Engineer: The target is transcription elongation factor GreAB from Ignavibacteriota.

Target sequence: MTDKTIYITEEDRIKLKKLVTYSGGYRFFDKKTLGELKIEIERAKVIKNKESIDGIITMNSKVRLKDLDSGLEFTYTLVYPDKANISENRISILAPIGTAILGYKTGEIIEWIVPAGKRRLEVIEVMHPELSEQDNN

Starting minibinder sequence: SKEIDELIKLLNEFREAIRKKDYKKQEELKEKIVEAFEKAIKNADKKIAKKLLKLMYDFISASNAPDLTEKMPDEVIKKLKEIKALQ

Predicted starting complex, target first:
Amino acid sequence: MTDKTIYITEEDRIKLKKLVTYSGGYRFFDKKTLGELKIEIERAKVIKNKESIDGIITMNSKVRLKDLDSGLEFTYTLVYPDKANISENRISILAPIGTAILGYKTGEIIEWIVPAGKRRLEVIEVMHPELSEQDNN
Amino acid sequence: SKEIDELIKLLNEFREAIRKKDYKKQEELKEKIVEAFEKAIKNADKKIAKKLLKLMYDFISASNAPDLTEKMPDEVIKKLKEIKALQ
Repeated sequence: MTDKTIYITEEDRIKLKKLVTYSGGYRFFDKKTLGELKIEIERAKVIKNKESIDGIITMNSKVRLKDLDSGLEFTYTLVYPDKANISENRISILAPIGTAILGYKTGEIIEWIVPAGKRRLEVIEVMHPELSEQDNN
Repeated sequence: SKEIDELIKLLNEFREAIRKKDYKKQEELKEKIVEAFEKAIKNADKKIAKKLLKLMYDFISASNAPDLTEKMPDEVIKKLKEIKALQ
């Protein structure tokens, strides 16, 4: 059995646990996707320093992805639901693509099944605010 | 373009399926809409294709949301018309 291990900060682990617990009880969830996210949070490894997350998609990561069918790239920033704004490319962790990409690294291929079939995305680049600060200043 | 017009047609059908709470039809249309997006992306120049690709992924995410309403297909249609106007 092959399982994905995600890496998150202790702060994000606490926030994600609360989010999954309370949001799953209300309206804004795909029950299957929320269940998978809960399992990943329970198995998560706690990040001790920023070097440990280099190239790994975590909360607040800006991620460039390549759609392998088209060869075209697009970018999302992975955020908590209260910060979501599609027009600014901020996608909620509770949205299907958000839950699918959490914990993957640069170079990995993400396969997920949607109603129209399997989608394959390659992680091209992951930027964290602190890890890329010198370029963004 | 002919591909964007087909997308708009399918999204109008999707709005109707939402209004009627026809869940089987909604699922059938999601597949057709994604396939129509893929065709439109393939046939468009790079600038338009990137906009369509982003809109396709926005659609996939929103169409599976528990709070799906008729507003969502209307918003996608609006963006498709804006993309069509760039051609």

Analyst: Every structure and outcome here is a prediction, with no binding measurements behind it.

Engineer: The first trial is p.Tyr57Met, in the binder's third helix. What happens?

Analyst: It ranks lower than the starting design, which remains the reference. Tyr57 hydrogen-bonds to target Asp67 and Arg119 and lies against Phe74, Trp112 and Leu121. With methionine, the model cannot place the binder reliably, perhaps because both ring and hydroxyl are gone.

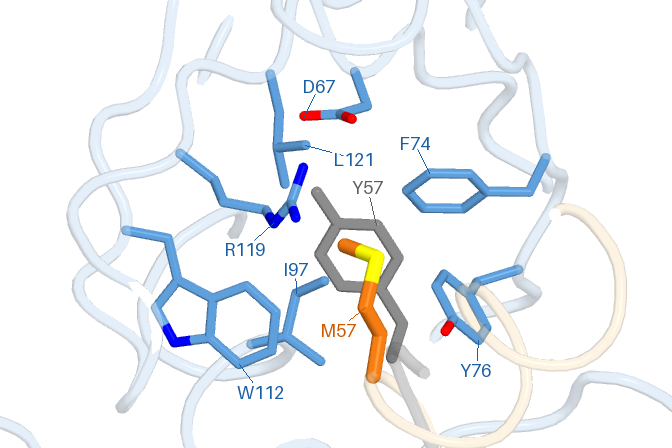
Close-up of p.Tyr57Met near target Asp67, Phe74, Trp112 and Arg119, with the old side chain gray, the new one orange and target residues blue. Throughout, dashed lines are the polar contacts of just the one model drawn; only those that persist from model to model count as bonds in the text.

Engineer: What about p.Lys54Met, one turn earlier?

Analyst: Predicted binding is reduced, and the pose becomes uncertain. Lys54 rests on target Tyr76 and Asn89 and hydrogen-bonds to the latter. Methionine has similar reach but lacks the charged, donating tip, which may explain the loss.

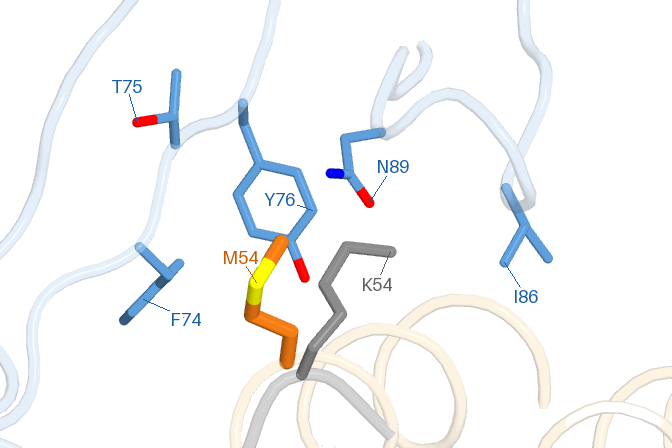
Close-up of p.Lys54Met near target Tyr76 and Asn89.

Engineer: And p.Lys54Ser?

Analyst: That ranks far lower, again without a dependable pose. Serine is polar but probably too short either to reach target Asn89 or to cover Tyr76. Together, the two mutations suggest that length and tip both matter.

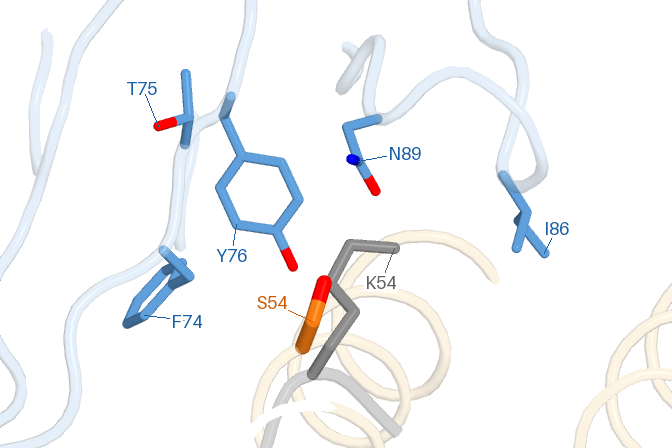
Close-up of p.Lys54Ser near target Tyr76 and Asn89.

Engineer: How does p.Glu38Thr fare, in the second helix?

Analyst: It is predicted to improve binding and becomes the reference. A salt bridge to target Arg119 gives way to a hydrogen bond. Binder Met56 now touches that arginine and Glu35 meets target Ala116, while Tyr57 loses its bond to Arg119 and Pro66 leaves target Phe29. The smaller residue may let the helices settle more comfortably.

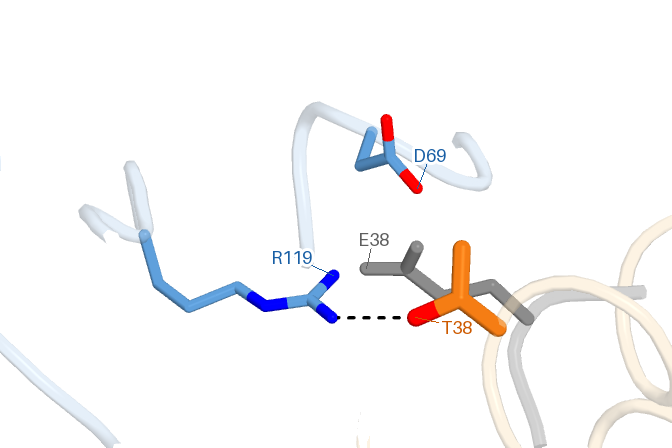
Close-up of p.Glu38Thr near target Asp69 and Arg119.

Engineer: What does p.Tyr57Trp do?

Analyst: The calculation disfavors it. Tryptophan keeps the hydrogen bond to target Asp67 and the aromatic neighbors, and also reaches Val114, Arg119 and Leu121. However, binder Leu53 loses target Phe74, and binder Glu31 loses target Ala116. The larger ring may displace its surroundings, so Tyr57 stays.

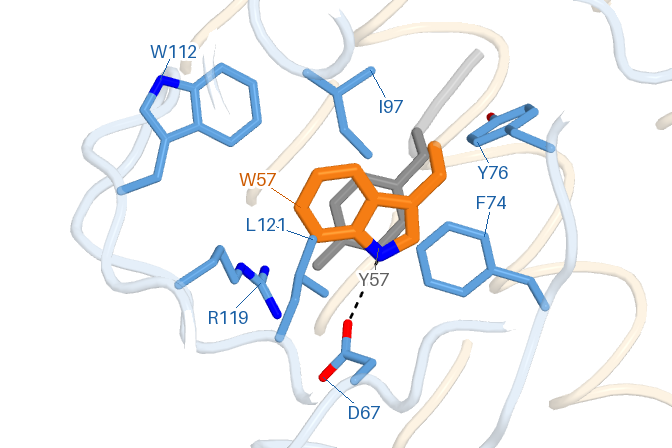
Close-up of p.Tyr57Trp near target Asp67, Phe74, Tyr76 and Trp112.

Engineer: What about p.Glu75Tyr, in the fourth helix?

Analyst: This design is more likely to bind, by the model, and takes over as the reference. Glutamate has no lasting contact, whereas tyrosine lies against target Ile86 and Ser87, plausibly covering exposed nonpolar surface on that loop. Binder Ile60 also gains target Trp112, and Tyr57 gains target Leu121 and a backbone hydrogen bond with Tyr76.

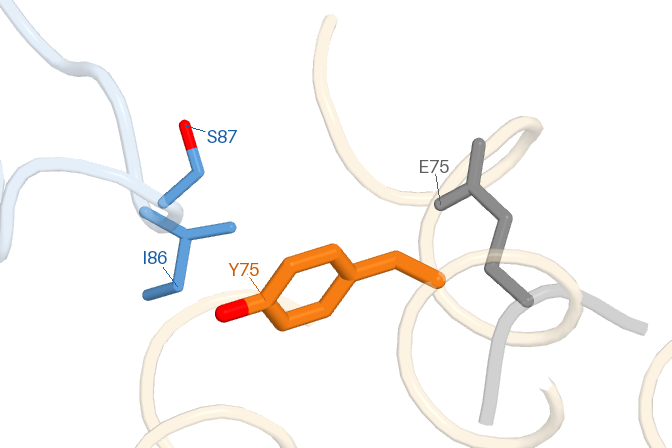
Close-up of p.Glu75Tyr near target Ile86 and Ser87.

Engineer: Back in the third helix, what comes of p.Leu53Lys?

Analyst: Predicted binding is greatly reduced, and no reliable pose emerges. Leu53 sits against target Asp67, Leu72 and Phe74. The aspartate might seem a partner for lysine, but the other two are hydrophobic and probably accommodate a charge poorly.

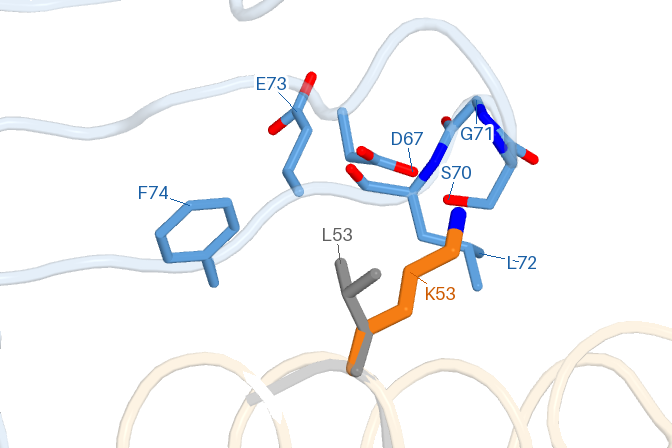
Close-up of p.Leu53Lys, laid onto the earlier design's pose, near target Asp67, Leu72 and Phe74.

Engineer: And p.Glu31Trp, in the second helix?

Analyst: It ranks lower, so the reference holds. Glutamate touches target Ala116, and tryptophan touches Pro115 as well. These contacts do not explain the drop.

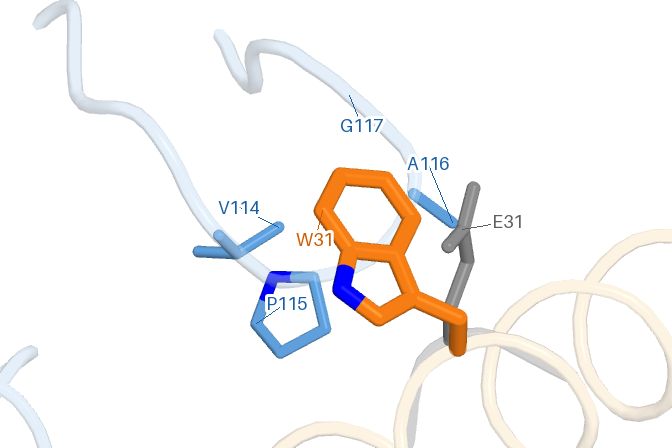
Close-up of p.Glu31Trp near target Pro115 and Ala116.

Engineer: What happens with p.Ser61Asn, late in the third helix?

Analyst: The calculation favors it, and it is carried forward. Serine only grazes the target. Asparagine nestles against target Ile91, Ala95 and Ile97 and hydrogen-bonds to the Ile97 backbone, apparently filling a gap while satisfying a polar group. Binder Asn64 also gains hydrogen bonds with the backbone of target Arg27, though Tyr57 lets go of target Leu121.

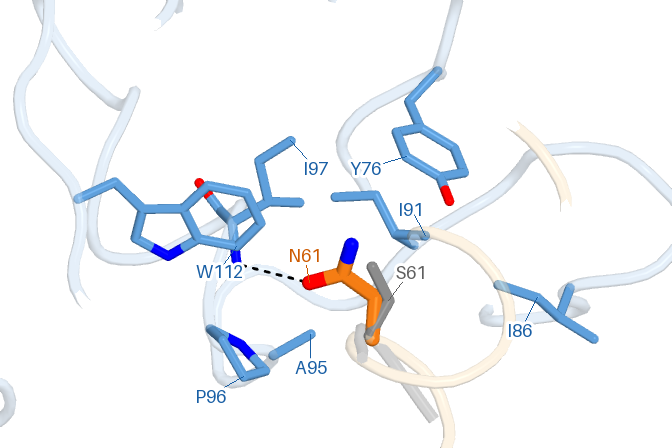
Close-up of p.Ser61Asn near target Ile91, Ala95 and Ile97.

Engineer: How does the pair p.Glu31Arg/p.Ala62Phe compare?

Analyst: Predicted binding is improved, and both mutations enter the reference. At position 62, alanine touches only target Ile86, while phenylalanine spreads across Ala84, Asn85, Ile86 and Ile91. Arg31 merely brushes target Pro115, where glutamate rested, and binder Met56 loses target Arg119. The ring's added coverage is a plausible cause, but this trial cannot separate the two mutations.

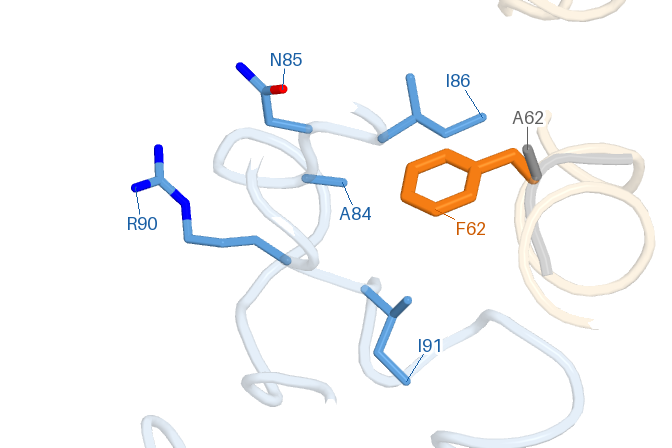
Close-up of p.Ala62Phe near target Ala84, Asn85, Ile86 and Ile91.

Engineer: What about p.Asn61Ser/p.Phe62Ala, which restores two starting residues?

Analyst: That is predicted to impair binding. Ser61 lacks the hydrogen bond to the target's Ile97 backbone, and Ala62 makes no steady contact. Binder Leu53 and Met56 regain target Phe74 and Arg119, respectively, apparently without compensating. Asn61 and Phe62 seem valuable jointly, and both stay.

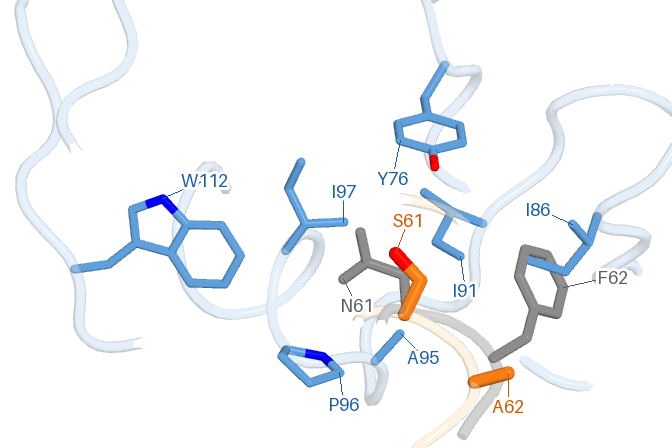
Close-up of p.Asn61Ser/p.Phe62Ala near target Ile86, Ile91, Ala95 and Ile97.

Engineer: And p.Asn61Asp?

Analyst: It is strongly disfavored by the calculation. Aspartate keeps the hydrogen bond to the target's Ile97 backbone but loses Ala95, and binder Phe62 comes away from target Ala84, Asn85 and Ile91. Since aspartate and asparagine are nearly the same shape, the likely cost is a negative charge in largely nonpolar surroundings.

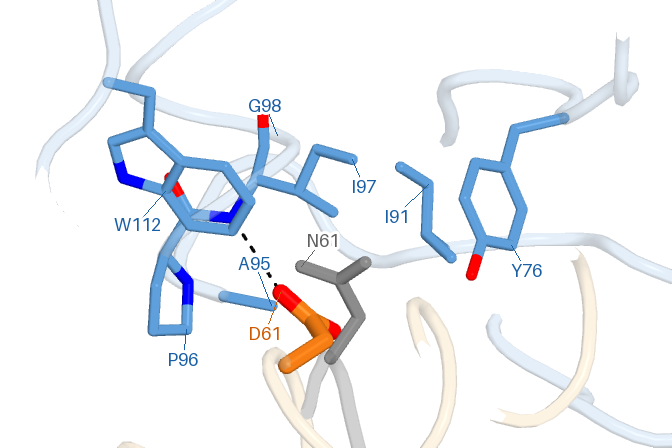
Close-up of p.Asn61Asp near target Ile91, Ala95 and Ile97.

Engineer: What does p.Arg31Lys do?

Analyst: Predicted binding is essentially unchanged, and the reference keeps arginine. Lysine rests on target Ala116, which arginine only skims along with Pro115. Either long, positive side chain seems acceptable at this edge.

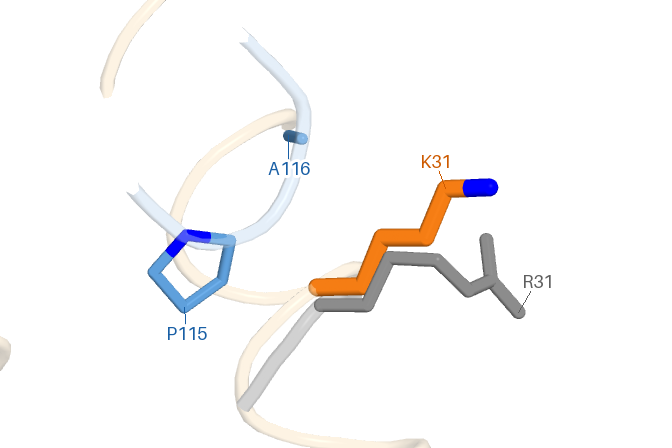
Close-up of p.Arg31Lys near target Pro115 and Ala116.

Engineer: How about p.Leu53Phe/p.Asn64Asp, in the third helix and the loop after it?

Analyst: The pair ranks lower, and the binder shifts on the target. Position 53 trades target Asp67 and Leu72 for Ser70 and Arg119. Position 64 exchanges hydrogen bonds to the target backbone at Arg27 and Leu94 for ones at Phe28 and Phe29. Binder Thr38 also loses its bond to target Arg119, and Lys46 leaves target Leu72. Either mutation could be responsible, and neither is kept.

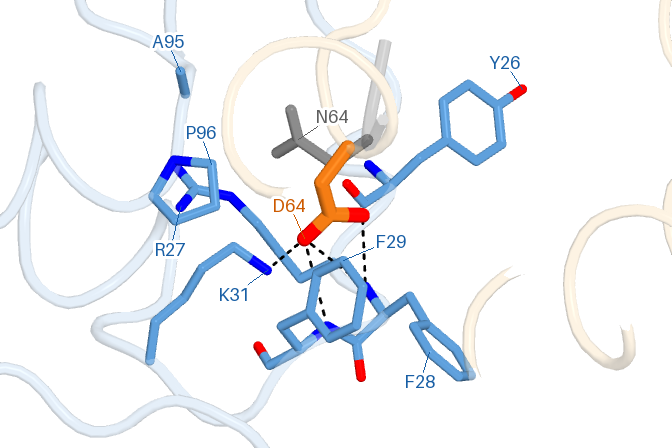
Close-up of p.Asn64Asp near target Tyr26, Arg27, Phe28, Phe29 and Pro96.

Engineer: What comes of p.Ile60Leu, in the third helix?

Analyst: By the model, it is less likely to bind. Isoleucine fits against target Pro96, Trp112, Val114 and Pro115, while leucine keeps Trp112 and Val114 but misses both prolines. The two residues are the same size, so the position of the branch probably matters.

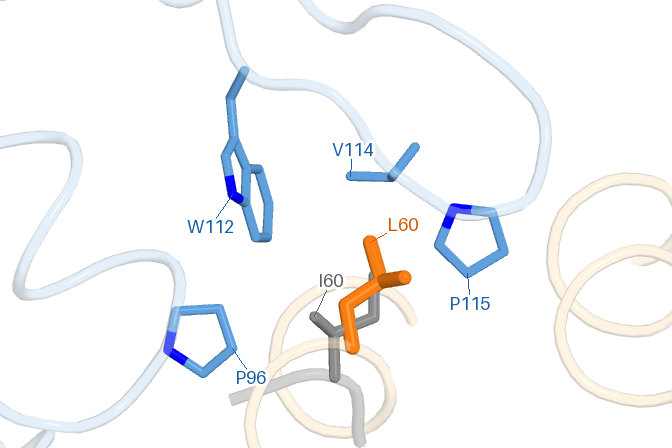
Close-up of p.Ile60Leu near target Pro96, Trp112, Val114 and Pro115.

Engineer: And p.Ile60Ala?

Analyst: Predicted binding is reduced here too. Alanine hardly reaches target Pro96 and leaves the rest of that patch uncovered. Binder Tyr57 hydrogen-bonds to target Arg119 in place of Thr38, and Val34 loses target Ala116. The site appears to need isoleucine's bulk as well as its shape.

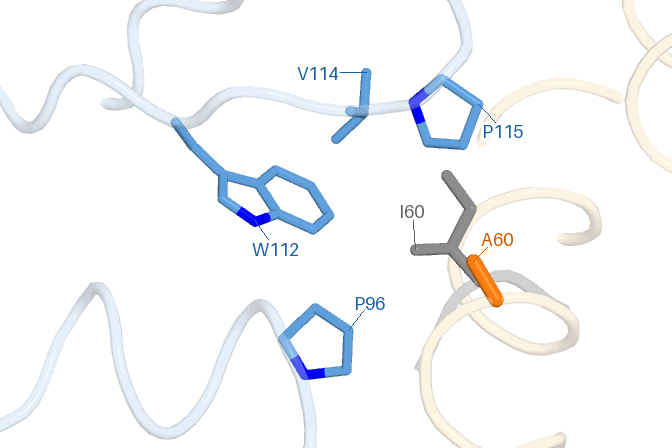
Close-up of p.Ile60Ala near target Pro96, Trp112, Val114 and Pro115.

Engineer: Which design ranks highest overall?

Analyst: The one carrying p.Glu31Arg/p.Glu38Thr/p.Ser61Asn/p.Ala62Phe/p.Glu75Tyr. It ranks far higher than the start, and its interface is predicted with confidence.

Final sequence: SKEIDELIKLLNEFREAIRKKDYKKQEELKRKIVEAFTKAIKNADKKIAKKLLKLMYDFINFSNAPDLTEKMPDYVIKKLKEIKALQ

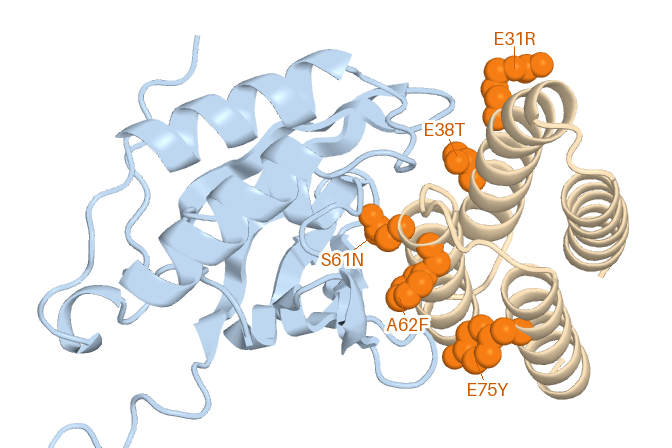
The whole final complex, with the target pale blue, the binder pale orange and side chains that differ from the start as orange spheres.

Engineer: So what does this target want from a binder?

Analyst: The predictions favor an interface built around the binder's third helix. Position 53 suits leucine against target Leu72, and position 54 a long lysine that reaches target Asn89. Tyr57 pairs a ring among the target's aromatics with a hydrogen bond to Asp67. Ile60 fits between target Trp112, Val114 and the two prolines, and neutral Asn61 meets the target's Ile97 backbone.

Around that core, the favored design covers the target's Ile86 loop with aromatic rings from Tyr75 and Phe62, though the latter is never tested alone. It offers target Arg119 a small polar Thr38, and bonds to the target backbone through Asn64. Position 31 accepts arginine or lysine.

The predictions argue most strongly against lysine at 53, a residue as short as serine at 54 and a negative charge at 61. They also disfavor methionine at 54 or 57, leucine or alanine at 60, and tryptophan at 31 or 57, even though tryptophan touches more of the target.